# Minibinder interactions with a DUF3224 domain-containing protein

Target, DUF3224 domain-containing protein: MDTTETITARFEVTGWDPEPLAGLDGDWVGAIVMRKRYTEGLVGESVAHFVSSGTEEGGRGYLAAERVTGALPDGRNGSFTVHHGALQHPDDPSAFGYIVPGTGTGDFAAFRGEARILHDERGPFFVLSLAG

Starting binder: SFPVNVLLKEFEKTFEIGEKNAGGKLTDKQIDQPVMILFGEQVIPSKAYPSKESIFGNVSNEKYEKLYKKLLKELKKKYLKKN

Predicted structure:
């Protein structure tokens, strides 16, 4: 019997820096590296590389690759990579996210599935819906 | 509104880190880029993936644009380097 496991991982931003992009002609895309600390549900940290495009008056979008390393309350530990992104469009906002299959280490070696970011009164958190 | 205050407090924590790292106030780019990314990462998915765990799920698309512009304006008041 396969059941979907859900992990809720609360995080906070702990740093960010601009990231140079090779071969860039103009300023149609920008990049930053962001560091996060995971404080609840998964305890650990991550580094996320973001690229984004858009203007204050137009639509905006981002893509990210994020490497998460940490431990669950049950003692499982390891690392895995998430790809995620969003489109801020006045008529049709959208978002996506997934654990990249095969990127897990340790107890997370088999991790794959959807990765969503939600936000409540306490702040942002990942919801990882692990596929069997 | 309530979503503005919650996000402003959270984004201020991020920009306090940025201000410390930069050794002072920030440029337009140093504010624009992180606000775009943070809003896209932490706000937009709540509209795209409605959930009762999300405080942003019932906000209209027009209000998301106003929220973005309001956050940017308020953060620039506090963190933007004066010429």
């Amino acid at each position: 019997m396969d059941t979907t496991e859900t992990i809720t991982a609360r995080f906070e931003v702990t740093g960010w820096d601009p990231e140079p992009l090779a071969g860039l002609d103009g300023d149609w895309v920008g990049a930053i590296v962001m560091r996060k600390r995971y404080t609840e549900g998964l305890v650990g940290e991550s580094v996320a590389h973001f690229v984004s495009s858009g203007t204050e008056e137009g639509g905006r979008g981002y893509l990210a690759a994020e490497r998460v390393t940490g431990a669950l309350p049950d003692g499982r530990n390891g690392s895995f990579t998430v790809h995620h992104g969003a489109l801020q469009h006045p008529d049709d906002p959208s978002a996506f996210g997934y654990i990249v299959p095969g990127t897990g280490t340790g107890d997370f070696a088999a991790f794959r599935g959807e990765a969503r970011i939600l936000h409540d009164e306490r702040g942002p958190f990942f919801v990882l819906s692990l596929a069997g | 509104s309530f979503p503005v205050n919650v996000l402003l407090k959270e984004f201020e924590k991020t920009f306090e880190i940025g201000e410390k790292n930069a050794g002072g106030k920030l440029t337009d780019k140093q504010i624009d880029q992180p606000v775009m990314i943070l809003f896209g990462e932490q706000v937009i998915p709540s509209k795209a993936y409605p959930s009762k765990e999300s405080i942003f799920g019932n906000v209209s698309n027009e209000k998301y644009e106003k929220l973005y512009k309001k956050l940017l304006k308020e953060l620039k008041k506090k963190y933007l380097k004066k010429n």

All structures were computed, and every binding outcome is a prediction from a modelled interface, not a measurement.

## The ends of helix 2 and the adjoining loop

The first mutant of the binder was Ala48Glu/Ile55Glu. Ala48 had rested on target Ser94 and Ala95, while Ile55 had paired its backbone with target His119 and touched Asp120 and Glu121. Predicted binding was weaker than for the starting design, which remained the baseline. Glu48 approached target Glu114 and Glu55 made no lasting contact, suggesting repulsion at two acidic spots.

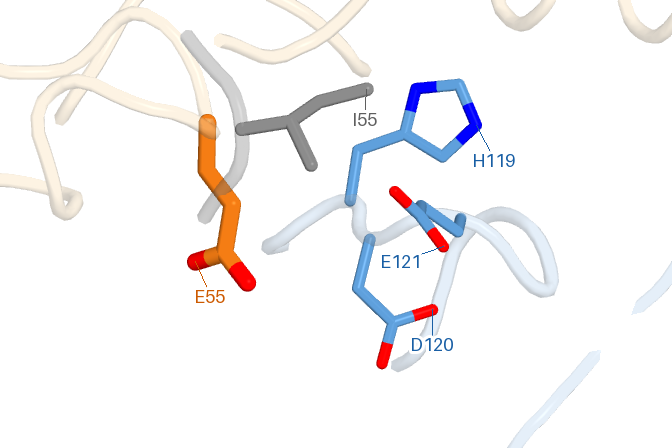
Ile55Glu beside target His119, Asp120 and Glu121, with the old side chain gray, the new one orange and target residues blue. These views use one predicted model apiece and draw its polar contacts as dashes; the text counts only contacts that most of the models share.

In Gln33His/Ser54Tyr, the glutamine had hydrogen-bonded to target Gly30 and Ser52, and the serine had grazed target His119. The mutant scored below the baseline. His33 kept both bonds and Tyr54 reached target Leu118 and Phe125, but binder Glu10 and Pro45 lost contacts, perhaps outweighing that gain.

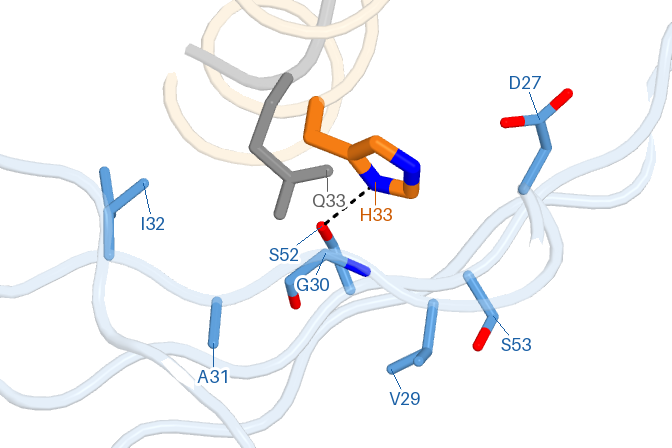
Gln33His near target Val29, Gly30, Ile32 and Ser52.

## The central face of helix 2

Asn21Lys/Gly40Leu replaced residues that had only brushed the target, at Trp16 and at Tyr62 and Ala86 respectively. Predicted binding improved, making this the baseline. Lys21 formed a salt bridge with target Asp17, and Leu40 lay against target Arg60, Gly61, Tyr62 and Gln88, apparently filling space that glycine had left empty. Either could have contributed.

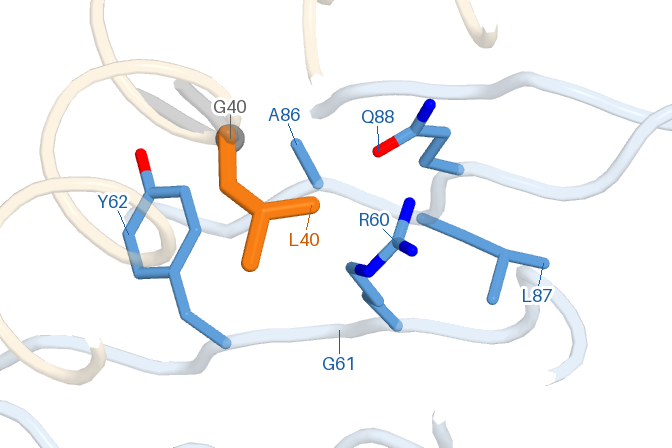
Gly40Leu among target Arg60, Gly61, Tyr62 and Gln88.

Glu41Lys/Phe56Tyr altered a glutamate salt-bridged to target Lys36 and a phenylalanine touching target His119. The modelled interaction became much weaker. Tyr56 kept its contact, but Lys41 put a positive charge beside target Lys36, making repulsion in place of attraction the likely cause.

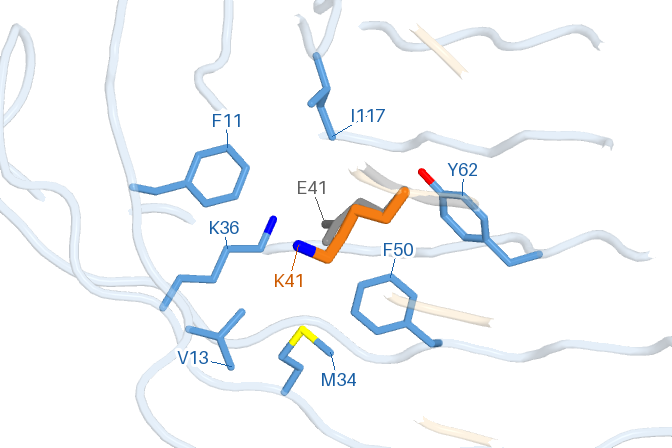
Glu41Lys near target Met34, Lys36, Phe50 and Tyr62.

Leu38Met/Ser46Arg/Phe56Tyr/Tyr64Gln changed Phe56, on target His119, and three residues with marginal contacts. It was predicted to bind more weakly. Met38 reached target Val13, but Arg46 found no partner, and binder Phe39 and Leu40 both left target Gln88, possibly accounting for the decline.

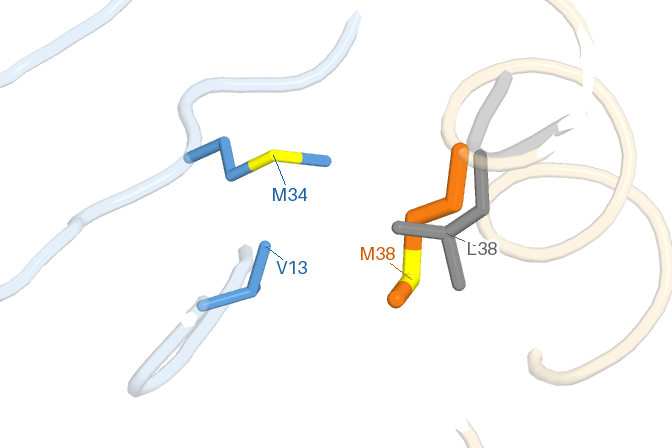
Leu38Met beside target Val13 and Met34.

## Helix 2 and its flanking segments

In Pro34Ala/Tyr49Lys, the proline had sat on target Trp16, and the tyrosine had touched target Arg116 and hydrogen-bonded to the backbone of Ala95 and Phe96. Predicted binding was stronger, and the pair was carried forward. Ala34 stayed on Trp16. Lys49 gained a salt bridge with target Glu114 and a backbone hydrogen bond to Arg116, plausibly offsetting that arginine's like charge.

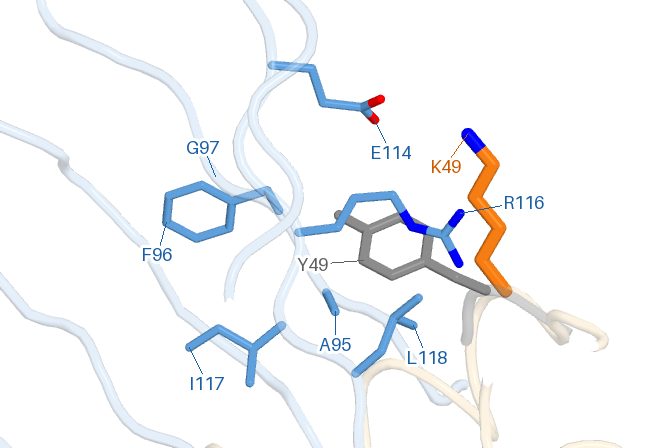
Tyr49Lys near target Ala95, Phe96, Glu114 and Arg116.

Met36Trp/Ser54Leu replaced a methionine spanning target Ser52, Ser53, Gly54 and Arg60, and a serine now hydrogen-bonded to the target His119 backbone. This scored far below the baseline. Trp36 retained only Gly54 and Arg60, and Leu54 lost the hydrogen bond, suggesting that bulkier side chains fitted these sites poorly.

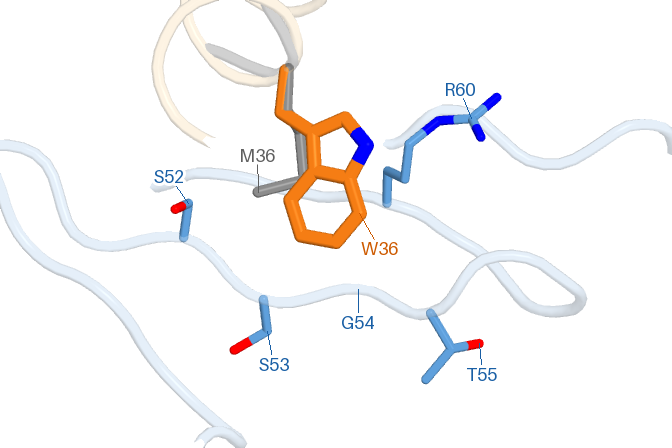
Met36Trp near target Ser52, Ser53, Gly54 and Arg60.

In Phe2Tyr/Gly57Ser/Lys69Gln/Leu75Phe, only Phe2 had made a firm contact, with target Glu121. The mutant was predicted to bind more tightly and became the baseline. The new side chains added little directly, leaving the cause unclear, although binder Ile37 and Leu38 now met target Trp16, and Leu40 met target Leu87.

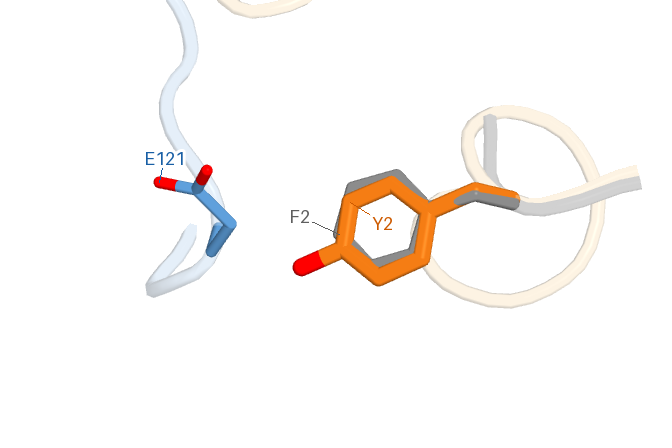
Phe2Tyr beside target Glu121.

## Helices 2 and 3 against the target sheet

Gln33Ile/Tyr64Phe/Glu65Asp altered residues that had, respectively, touched target Ile32, skimmed Gln88 and salt-bridged to Arg60. Predicted binding was reduced. Asp65 preserved the bridge, while Ile33 shifted to target Gly30 and binder Met36 left target Ser52. No single cause stood out.

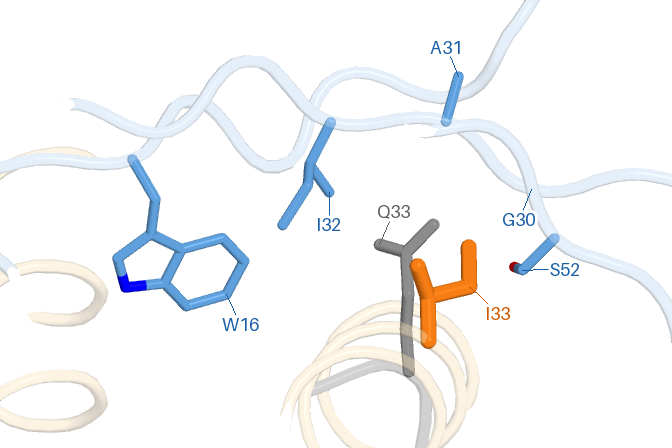
Gln33Ile near target Gly30, Ile32 and Ser52.

Gln33Phe/Lys47Phe revisited the glutamine on target Ile32 and replaced a lysine lying on target Pro93. The modelled interaction weakened. Phe33 spread over target Gly30, Ala31, Ile32 and Ser52, but Phe47 hardly reached Pro93, and binder Ile37 and Leu38 left target Trp16. Local gains may have cost packing elsewhere.

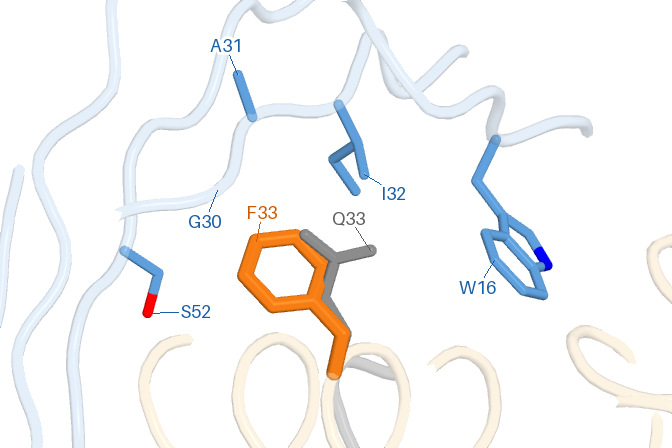
Gln33Phe near target Gly30, Ala31, Ile32 and Ser52.

In Leu40Phe/Glu53Tyr, the leucine had occupied the site around target Tyr62, and the glutamate had leaned on target Leu118. Predicted binding was much weaker. Phe40 kept the leucine's partners and added target Gln88, but Tyr53 made only glancing contacts, and binder Val6, Leu7 and Glu10 lost theirs. The larger rings may have unsettled the fit.

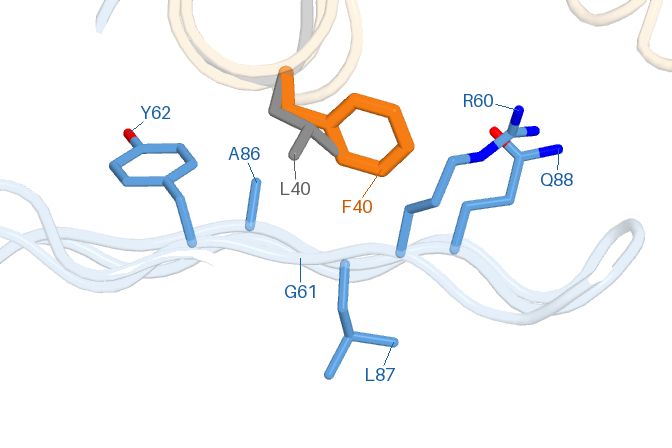
Leu40Phe among target Arg60, Tyr62, Leu87 and Gln88.

## The loop and surrounding helices

Lys47Arg/Lys49Ile changed the lysines on target Pro93 and Glu114, respectively. It scored below the baseline. Arg47 stayed on Pro93 and Ile49 kept the backbone bond to target Arg116, but the Glu114 salt bridge disappeared, a likely contributor.

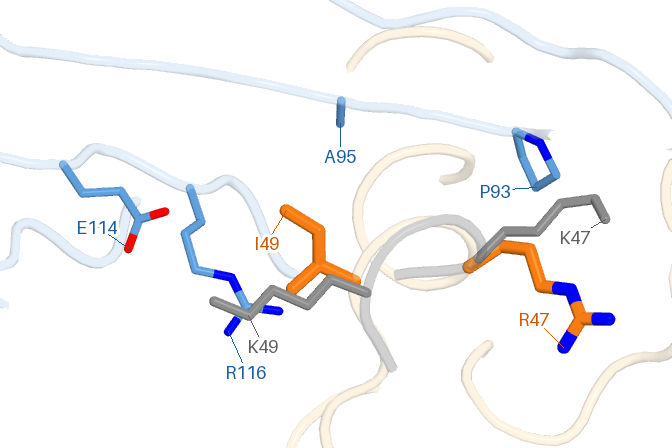
Lys49Ile and Lys47Arg near target Pro93, Glu114 and Arg116.

Tyr2Ala/Lys49Phe/Glu65Lys replaced the partners of target Glu121, Glu114 and Arg60, respectively. It was predicted to bind more weakly. Phe49 settled against target Ala95, Phe96 and Arg116, but Ala2 lost contact and both salt bridges vanished, losses that the ring apparently could not offset.

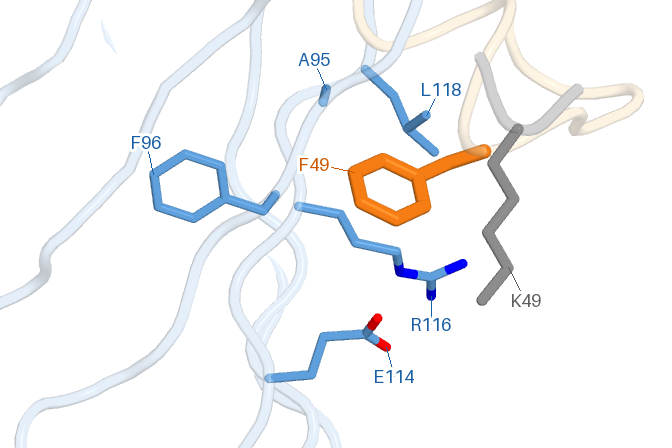
Lys49Phe near target Ala95, Phe96, Glu114 and Arg116.

In Leu7Pro/Phe39Met/Ile55Leu, Leu7 and Ile55 had engaged target His119, while Phe39 had grazed target Gln88. Predicted binding was greatly reduced. The binder shifted position, and neither Met39 nor Leu55 held a contact. Proline may have distorted helix 1, and losing the backbone pairing at position 55 probably also mattered.

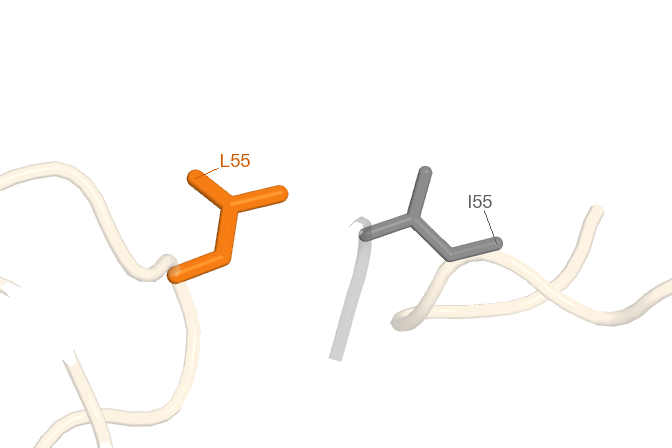
Ile55Leu, with the old binder superimposed on the new pose and no target residue near enough to draw.

Val6Ile/Gly18Ala/Glu53Leu changed a valine on target Glu121, a glycine without a steady partner and a glutamate on target Leu118. The modelled interaction grew stronger, and this became the baseline. Ile6 stayed on Glu121, Ala18 reached target Trp16, and Leu53 gave Leu118 a nonpolar neighbour. Better hydrophobic matching was a plausible shared explanation.

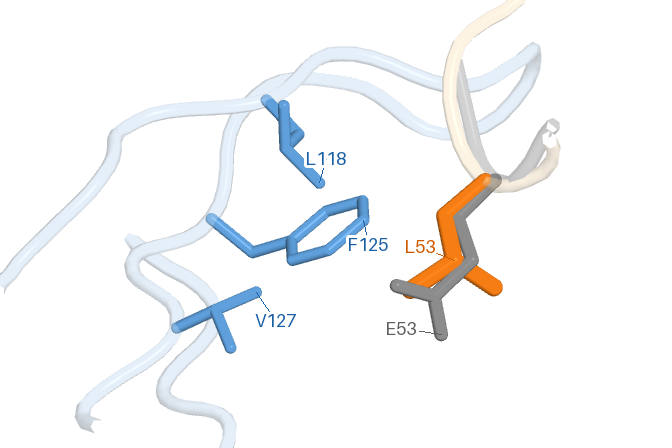
Glu53Leu beside target Leu118, Phe125 and Val127.

In Ile17Leu/Leu40Val/Tyr64Glu/Tyr68Ile, Ile17 had touched target Thr14 and Gly15, Leu40 had filled the Tyr62 site, Tyr64 had skimmed Gln88, and Tyr68 had hydrogen-bonded to Arg60. Predicted binding was far weaker. Leu17 and Glu64 gained contacts, but the shorter Val40 lost target Gly61 and Gln88, and Ile68 could not form the hydrogen bond. Both losses probably contributed.

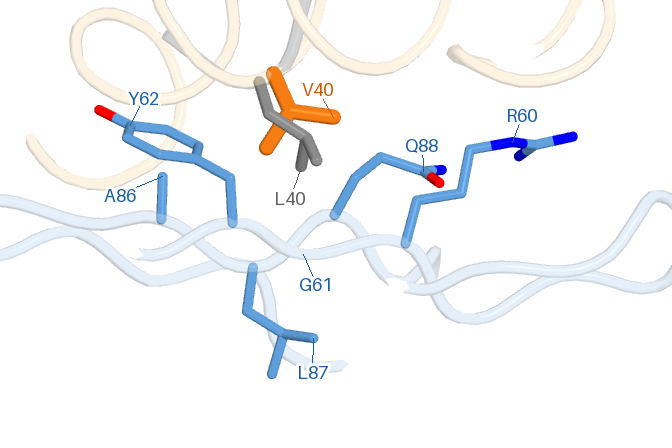
Leu40Val among target Arg60, Gly61, Tyr62 and Gln88.

## The interface as a whole

The best design combined Asn21Lys/Gly40Leu, Pro34Ala/Tyr49Lys, Phe2Tyr/Gly57Ser/Lys69Gln/Leu75Phe and Val6Ile/Gly18Ala/Glu53Leu. It was predicted to bind far more tightly than the starting binder, with a confidently modelled interface.

Final binder: SYPVNILLKEFEKTFEIAEKKAGGKLTDKQIDQAVMILFLEQVIPSKAKPSKLSIFSNVSNEKYEKLYQKLLKEFKKKYLKKN

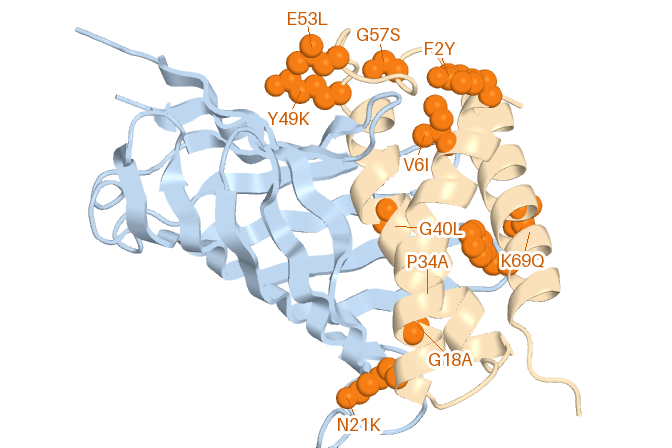
The final complex, with the target pale blue, the binder pale orange and side chains differing from the start as orange spheres.

Because mutations were always combined, individual preferences remained inferences. The predictions favored nonpolar packing along binder helix 2: Met36 near target Ser52, Ile37 on Ile32 and Phe50, and Leu40 against Tyr62, in preference to glycine, valine or phenylalanine. Binder alanines at 18 and 34 suited target Trp16, as Leu53 suited Leu118.

They also favored complementary charges, with binder Lys21, Glu41, Lys49 and Glu65 facing target Asp17, Lys36, Glu114 and Arg60, respectively. Hydrogen bonds from binder Ser54 and Ile55 to the target His119 backbone, and from Tyr68 to target Arg60, appeared worth keeping. Changes to avoid, on these predictions, included charge reversal at binder 41 or 65, glutamate at 48, bulky residues at 36 or 54, proline at 7, and the tested replacements of Gln33, Lys49 and Ile55.